# Side-chain swaps in a nanobody against a DUF1236 protein

The target is a DUF1236 domain-containing protein from Phyllobacteriaceae, or possibly one domain of it.

Target sequence: MRLGEEQRTEVRNIFREVHVEPERDINFSVDVGAHVPREVHLHRLPARIVEIVPDYRDDQYFVLPDGRIVIVDAGSLEVVAIIG

Starting nanobody, numbered sequentially rather than by an antibody scheme: QVQLVETGGGLVQPGGSLRLSCTASGFSPGSRYMTWYRQAPGKQRELVAVIDRLFGDTNYTDSVRGRFTISRDNTKNMVYLQMNSLKPEDTAVYYCNVNKSSSWGQGTQVTVSS

The predicted pose of the binder on its target:
């Protein structure tokens, strides 16, 4: 499934409203498919996000210092999407 | 079960171009990203490129960055790897995959030789 431009904007606005603290000590390359160390603090997706992308309901996320949102498969600890 | 079919490989001279195609079937709506890997004789399979499904963001291993482009066509349920400025070290069997699935296709051979 691919998001349209309006949905992408809505997703970004929702994450801005939640105000989660960025992870400051990232010492691994953050790319889709990368393994996320257990030391990274992961957060459950906001309910409004799950409404937009139901397939991701069990995923978690963290925020990079530059404001990008990193979506993580909680079971495999793999990066599955990065929202800029 | 995921079924993967790679095509488009061949013999090409250094500096040439090829476009690989991957048809993926049987993968669920929960598919998150697709990848291209390659394996040279006697070496382990290595990551080449990745594209996420949701936003279409891409990443590449350093040795191919700027020369290879991963893309997808949801209309045709296909993923592509455009390979430009090919070098002898790009010679390998190329494989696609979905979410690091343990299922693999037969791959497609790319040979870069004068």
């Amino acid at each position: 499934m691919r998001l349209g431009e309006e949905q992408r904007t809505e997703v970004r606005n929702i994450f801005r409203e939640v105000h989660v603290e960025p992870e400051r000590d990232i010492n691994f390359s953050v790319d889709v498919g990368a393994h996320v160390p257990r030391e990274v603090h992961l957060h459950r997706l906001p309910a409004r996000i799950v409404e937009i992308v139901p397939d991701y309901r069990d995923d978690q996320y963290f925020v990079l210092p530059d404001g990008r949102i990193v979506i993580v498969d909680a079971g495999s600890l793999e990066v599955v999407a990065i929202i800029g | 079960q995921v079924q993967l079919v790679e095509t488009g490989g061949g013999l090409v001279q250094p500096g040439g171009s090829l476009r690989l195609s991957c048809t993926a079937s049987g993968f669920s709506p929960g598919s998150r990203y697709m990848t291209w890997y390659r394996q040279a004789p006697g070496k382990q399979r290595e990551l080449v490129a990745v594209i996420d499904r949701l936003f279409g963001d891409t990443n590449y291993t350093d040795s191919v960055r700027g020369r290879f482009t991963i893309s997808r066509d949801n209309t045709k349920n296909m993923v592509y790897l455009q390979m430009n400025s090919l070098k002898p070290e790009d010679t390998a069997v190329y494989y696609c995959n979905v979410n690091k699935s343990s299922s693999w296709g037969q791959g497609t051979q790319v040979t870069v030789s004068s």

Every structure and binding outcome here is a computed prediction, and none has been measured.

## P29F/Y33E

Each mutant is built on the template, the best design so far, which for now is the starting nanobody. In its CDR1, P29 grazes target D55, while Y33 rests on target V32, G33 and V80 and hydrogen-bonds to E78. Does P29F/Y33E weaken or strengthen the association?

Prediction: It weakens it. No reliable binding pose emerges, so the template stays. Glutamate may be a poor fit beside nonpolar valines and the acidic E78, though either swap could be responsible.

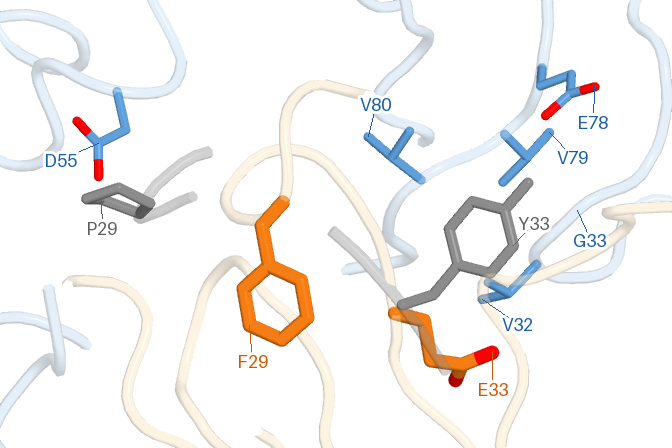
Y33E and P29F with target V32, D55, E78 and V80, showing old side chains in gray, new ones in orange and target residues in blue. Throughout, dashed lines are the polar contacts of just the one model drawn; some don't hold up in repeat predictions, and the text doesn't count them.

## G30T/R32G/N59G

Binder G30 brushes target D55. Binder R32 lies against target Y56 and V80 and forms a salt bridge with D59, while N59 in CDR2 hydrogen-bonds to target D31. Is the binder improved by G30T/R32G/N59G?

Prediction: It appears not; binding worsens. The pose becomes uncertain, plausibly because glycine has no side chain to supply either polar link.

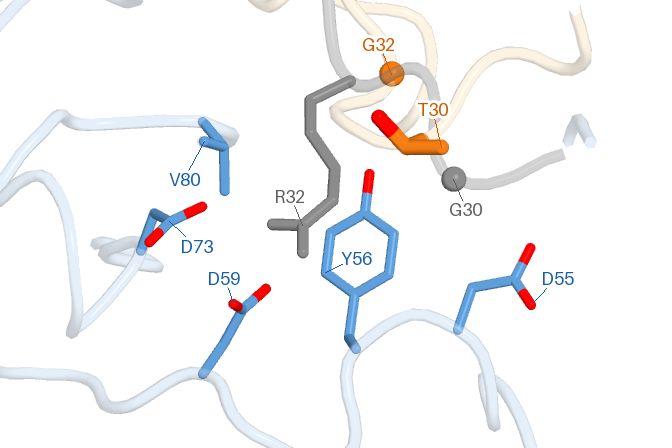
R32G and G30T, overlaid on the template's pose, with target D55, Y56, D59 and V80.

## R32I/Y33I

These CDR1 neighbors both touch target V80, and they reach the target's acidic D59 and E78, respectively. How is binding affected by R32I/Y33I?

Prediction: Negatively. The mutant finds no clear placement. Isoleucine keeps nonpolar bulk but offers nothing to a carboxylate, which may matter here.

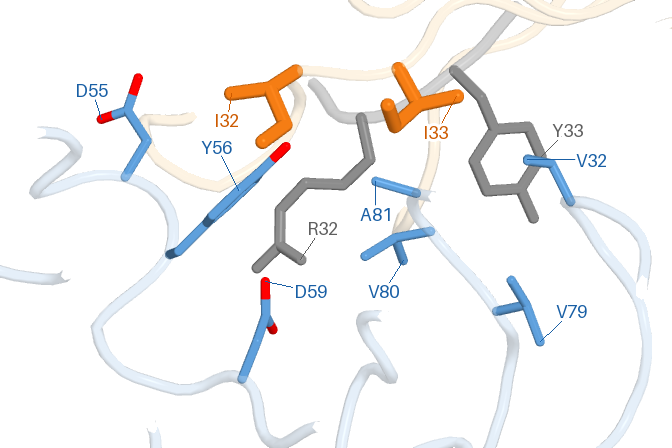
R32I and Y33I with target V32, Y56, D59 and V80.

## D52E/N59I

In CDR2, D52 sits against target V32 and A81, and N59 bonds to target D31. Does D52E/N59I loosen or tighten the complex?

Prediction: It loosens it, and the docking is unresolved. Glutamate keeps the charge but may be too long, and isoleucine's side chain cannot hydrogen-bond to D31.

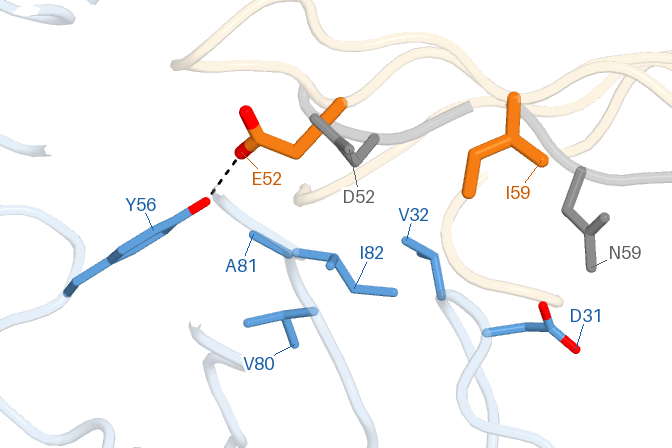
D52E and N59I with target D31, V32 and A81.

## L54V/N59D

L54 in CDR2 nestles against target L3, V53 and Y56, and binder N59 pairs with target D31. Does L54V/N59D make a better binder?

Prediction: Apparently not; binding falls off, with no dependable pose. An aspartate facing target D31 could be repelled, and the shorter valine's effect cannot be separated from that.

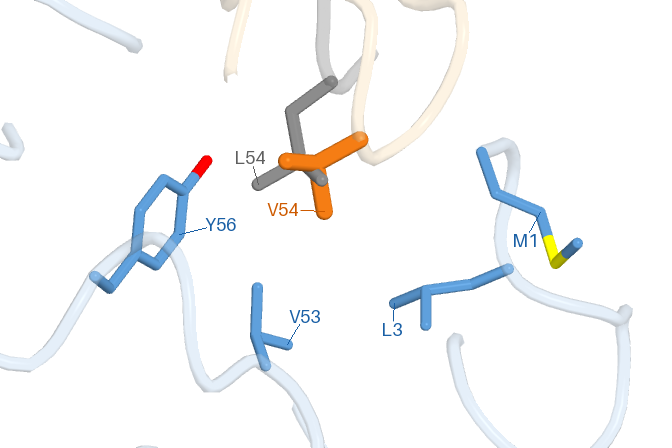
L54V with target M1, L3, V53 and Y56.

## Y33F/L54V

Binder Y33 combines ring contact on target V32 and V80 with a hydrogen bond to E78. Binder L54 occupies the patch around target L3 and Y56. What does Y33F/L54V do to binding?

Prediction: It lowers it. Even these conservative swaps leave the pose in doubt. Phenylalanine lacks tyrosine's hydroxyl, so losing the link to E78 is one possible cause.

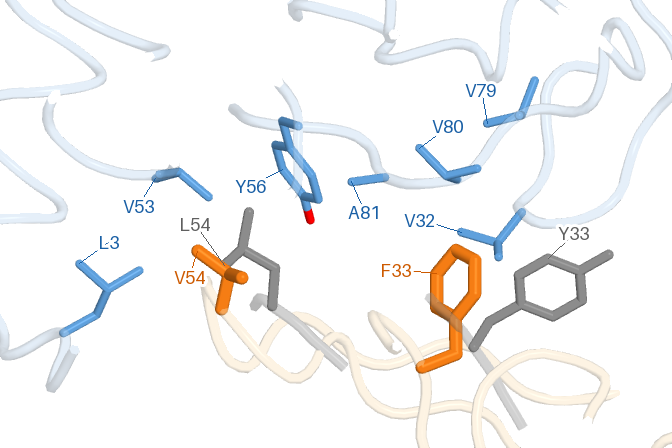
L54V and Y33F with target L3, V32, V53, Y56 and V80.

## R32Q/F55P

Binder R32 pairs with target D59, and F55 in CDR2 leans on target L3, R8 and I83. Is the association weaker or stronger with R32Q/F55P?

Prediction: Weaker, with no convincing arrangement of the chains. Glutamine gives up the charge, while proline removes the aromatic ring and may distort the loop.

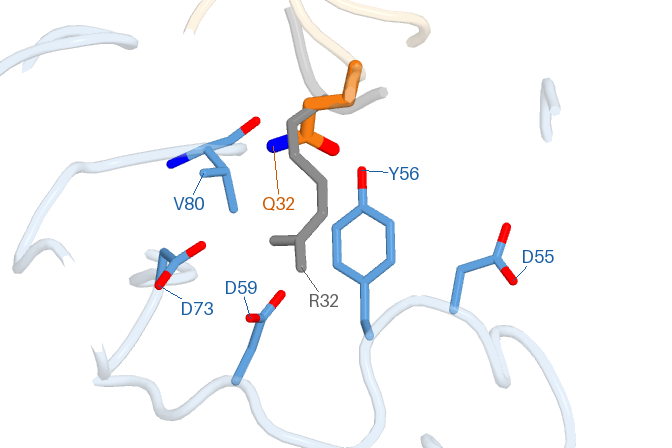
R32Q, overlaid on the template's pose, with target Y56, D59, D73 and V80.

## R32H/D52P/D57A

Binder R32 meets target Y56, D59 and V80. In CDR2, D52 touches target V32 and A81, and D57 just reaches target I82. Is R32H/D52P/D57A an improvement?

Prediction: It seems not; binding declines and the placement is unreliable. Histidine is shorter than arginine and mostly neutral, and proline could strain CDR2.

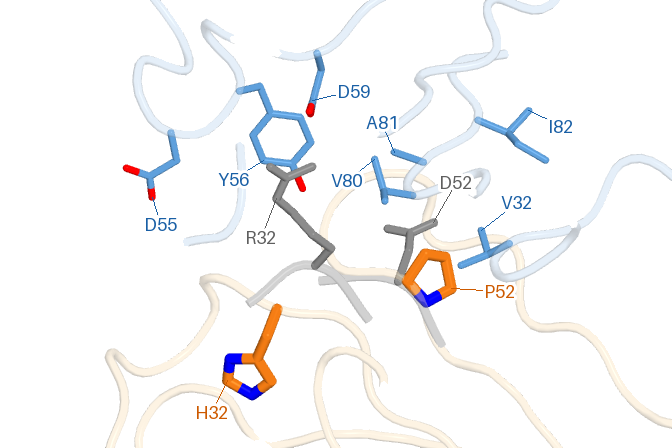
R32H and D52P, overlaid on the template's pose, with target V32, Y56, D59 and A81.

## L54Y/F55Q/K100T

Binder L54 and F55 share target L3. In CDR3, K100 forms a salt bridge with target E78 and hydrogen-bonds to the backbone of G33. How does binding respond to L54Y/F55Q/K100T?

Prediction: Negatively. No pose can be trusted. Tyrosine may crowd the nonpolar patch and glutamine may cover it poorly, while the part played by K100T is unknown.

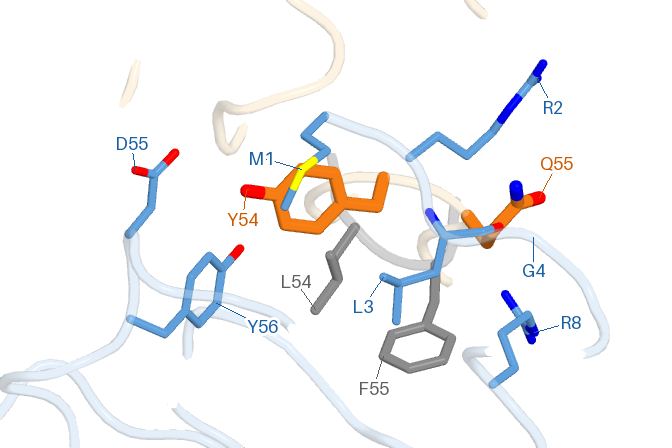
F55Q and L54Y, overlaid on the template's pose, with target L3, R8, D55 and Y56.

## R32S/L54H

Binder R32 and L54 both contact Y56 on a target helix, and R32 also reaches target D59. Does R32S/L54H weaken or strengthen the interaction?

Prediction: It weakens it, leaving no well-defined complex. Serine is probably too short to stand in for arginine, and histidine brings polarity to a largely nonpolar spot.

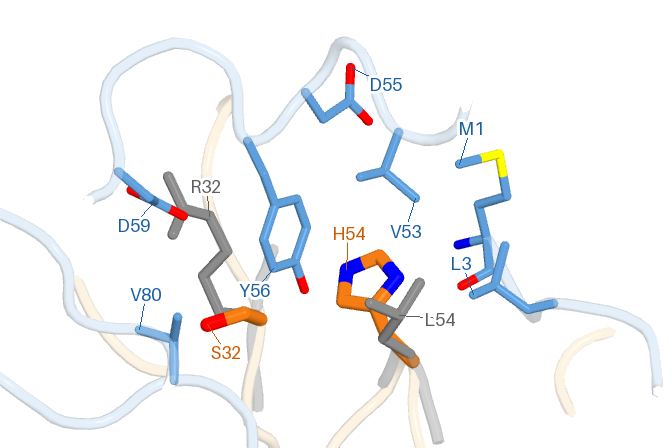
L54H and R32S, overlaid on the template's pose, with target L3, V53, Y56 and D59.

## P29S/L54V/F55L

Binder P29 skims target D55, while L54 and F55 together cover target L3, R8, V53, Y56 and I83. Is the binder helped by P29S/L54V/F55L?

Prediction: It appears not; binding suffers and the pose is unsettled. Both CDR2 residues remain hydrophobic, but shrinking them together may leave too little contact. Serine could also loosen CDR1.

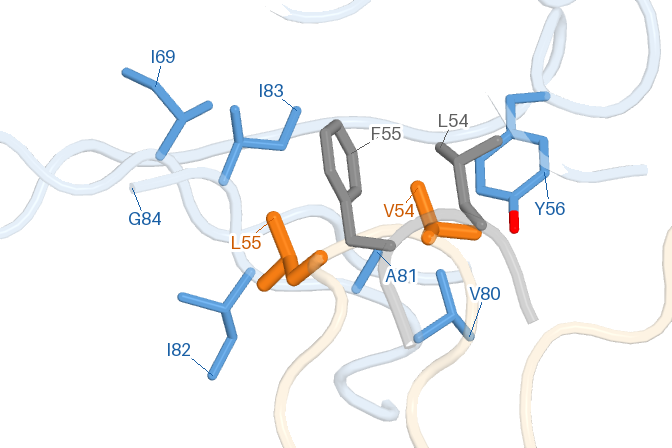
L54V and F55L, overlaid on the template's pose, with target Y56, V80, I82 and I83.

## L54A/F55D

Binder L54 touches target L3, V53 and Y56, and F55 lies between target L3, R8 and I83. How is binding affected by L54A/F55D?

Prediction: Adversely, with no credible docking. Aspartate might in principle pair with target R8, but the swaps strip away much of the loop's hydrophobic surface, probably the greater cost.

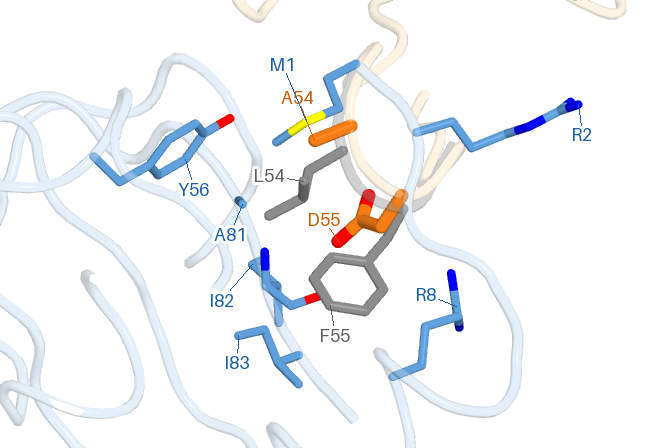
F55D and L54A, overlaid on the template's pose, with target R8, Y56 and I83.

## G30H/R32T

Binder G30 lies at the edge of target D55, and R32 extends past target Y56 and V80 to D59. Does G30H/R32T reduce or increase the association?

Prediction: It reduces it, and the binder's position is uncertain. Threonine lacks arginine's reach and charge, and histidine may not fit where glycine did.

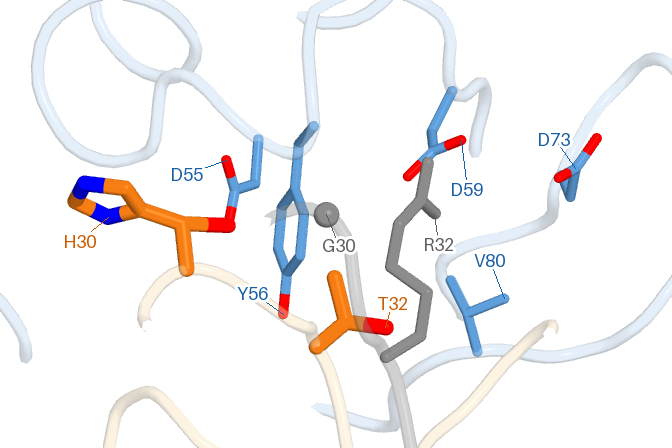
R32T and G30H with target D55, Y56, D59 and V80.

## V50S/F55W

In CDR2, V50 rests on target V32, and F55 contacts target L3, R8 and I83. Is the design better with V50S/F55W?

Prediction: Seemingly not; binding worsens and no firm pose appears. Serine gives up a nonpolar contact, and tryptophan, though aromatic, may be too large.

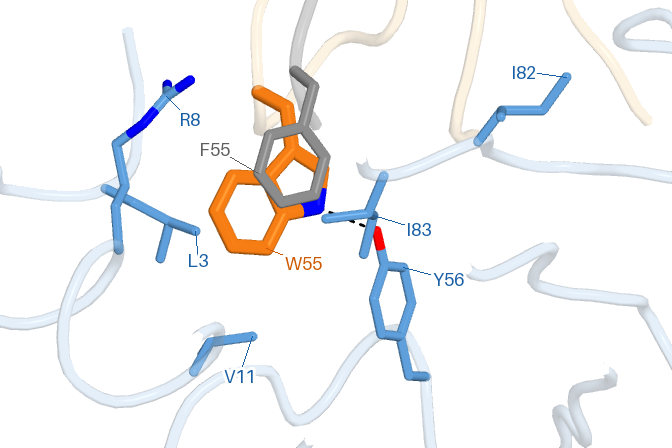
F55W with target L3, R8, V11 and I83.

## R53K/L54V

In CDR2, R53 lies against target M1, and L54 against target L3, V53 and Y56. What happens to binding with R53K/L54V?

Prediction: It improves greatly, and this mutant becomes the template.

The pose shifts. Binder K53 now contacts target D55, Y56 and V80, forms a salt bridge with D59, and hydrogen-bonds to the backbones of D55 and V80. Binder V54 keeps target V53 and Y56. Binder F55 gains target Q7 and V53, and D52 bonds to the backbone of target I82. Meanwhile, binder R32 loses target Y56, D59 and V80.

Lysine thus takes over the site R32 held, and the smaller valine may help the loop settle there. L54V also appears in mutants that fare worse, so its value may depend on its partners, and neither swap is tested alone.

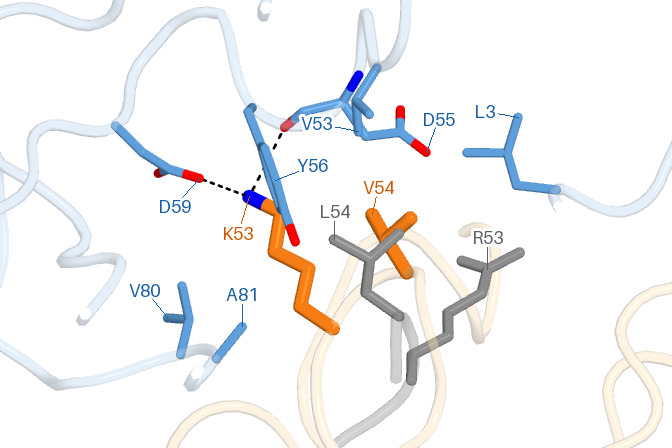
L54V and R53K with target V53, D55, Y56, D59 and V80.

## S28T/S31I/K100N

In the new template's CDR1, S28 makes no lasting target contact and S31 grazes target D55. Binder K100 touches target E78 and bonds to the backbone of G33. Does S28T/S31I/K100N weaken or strengthen the association?

Prediction: It strengthens it, and these swaps join the template.

Binder T28 and I31 have no persistent contacts, and N100 only brushes target G33. Elsewhere, binder R32 regains target V80 and forms salt bridges with D59 and D73, while D52 loses target V32, A81 and I82. The new side chains' contacts do not explain the gain, which may come indirectly from repositioning R32.

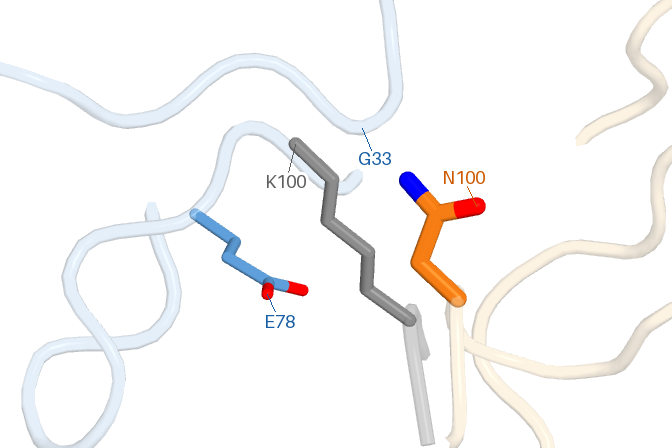
K100N with target G33 and E78.

## K53R/N59Y

Binder K53 now forms a salt bridge with target D55, and N59 still hydrogen-bonds to target D31. Is the binder improved by K53R/N59Y?

Prediction: It appears not; binding worsens, and the template stays.

Binder R53 only skims target D55, and Y59 makes no stable contact. Binder V54 also loses target L3, and F55 loses target I83. Arginine keeps the charge but may fit less well than lysine, although the lost bond to D31 could matter as much.

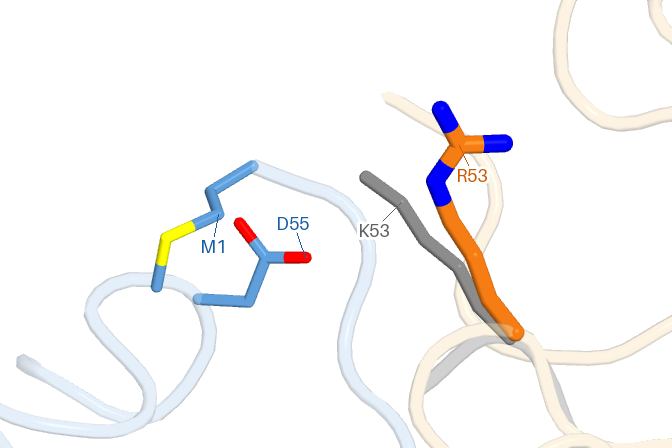
K53R with target M1 and D55.

## What this target wants from a binder

The best design carries S28T/S31I/R53K/L54V/K100N. It is predicted to bind far better than the start, with a well-defined interface.

Final sequence: QVQLVETGGGLVQPGGSLRLSCTASGFTPGIRYMTWYRQAPGKQRELVAVIDKVFGDTNYTDSVRGRFTISRDNTKNMVYLQMNSLKPEDTAVYYCNVNNSSSWGQGTQVTVSS

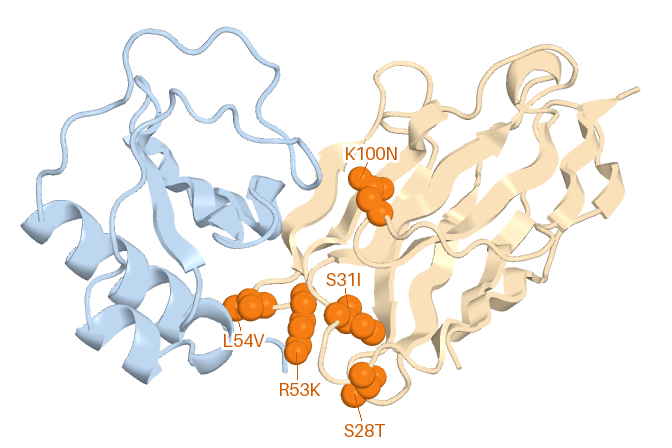
The final complex, with the target in pale blue, the binder in pale orange and side chains that differ from the start as orange spheres.

The predictions favor positive side chains facing the target's aspartates: binder R32 for D59 and D73, and binder K53 for D55. They also favor nonpolar contact from CDR2. Binder V54 sits on target L3, V53, D55 and Y56, the F55 ring meets target L3, Q7, R8 and I83, and V50 covers target V32.

Around these, binder Y33 supplies a ring for target V32, G33 and V80 and a hydrogen bond to E78. Binder N59 bonds to target D31, binder D57 pairs with target R8, and framework N74 touches target R2. Lysine at binder position 100 appears dispensable.

The predictions disfavor mutants that replace binder R32, Y33, F55 or N59, put proline in CDR2, or place alanine or a polar ring at position 54. Because every mutant combines swaps, these preferences remain inferences about individual positions.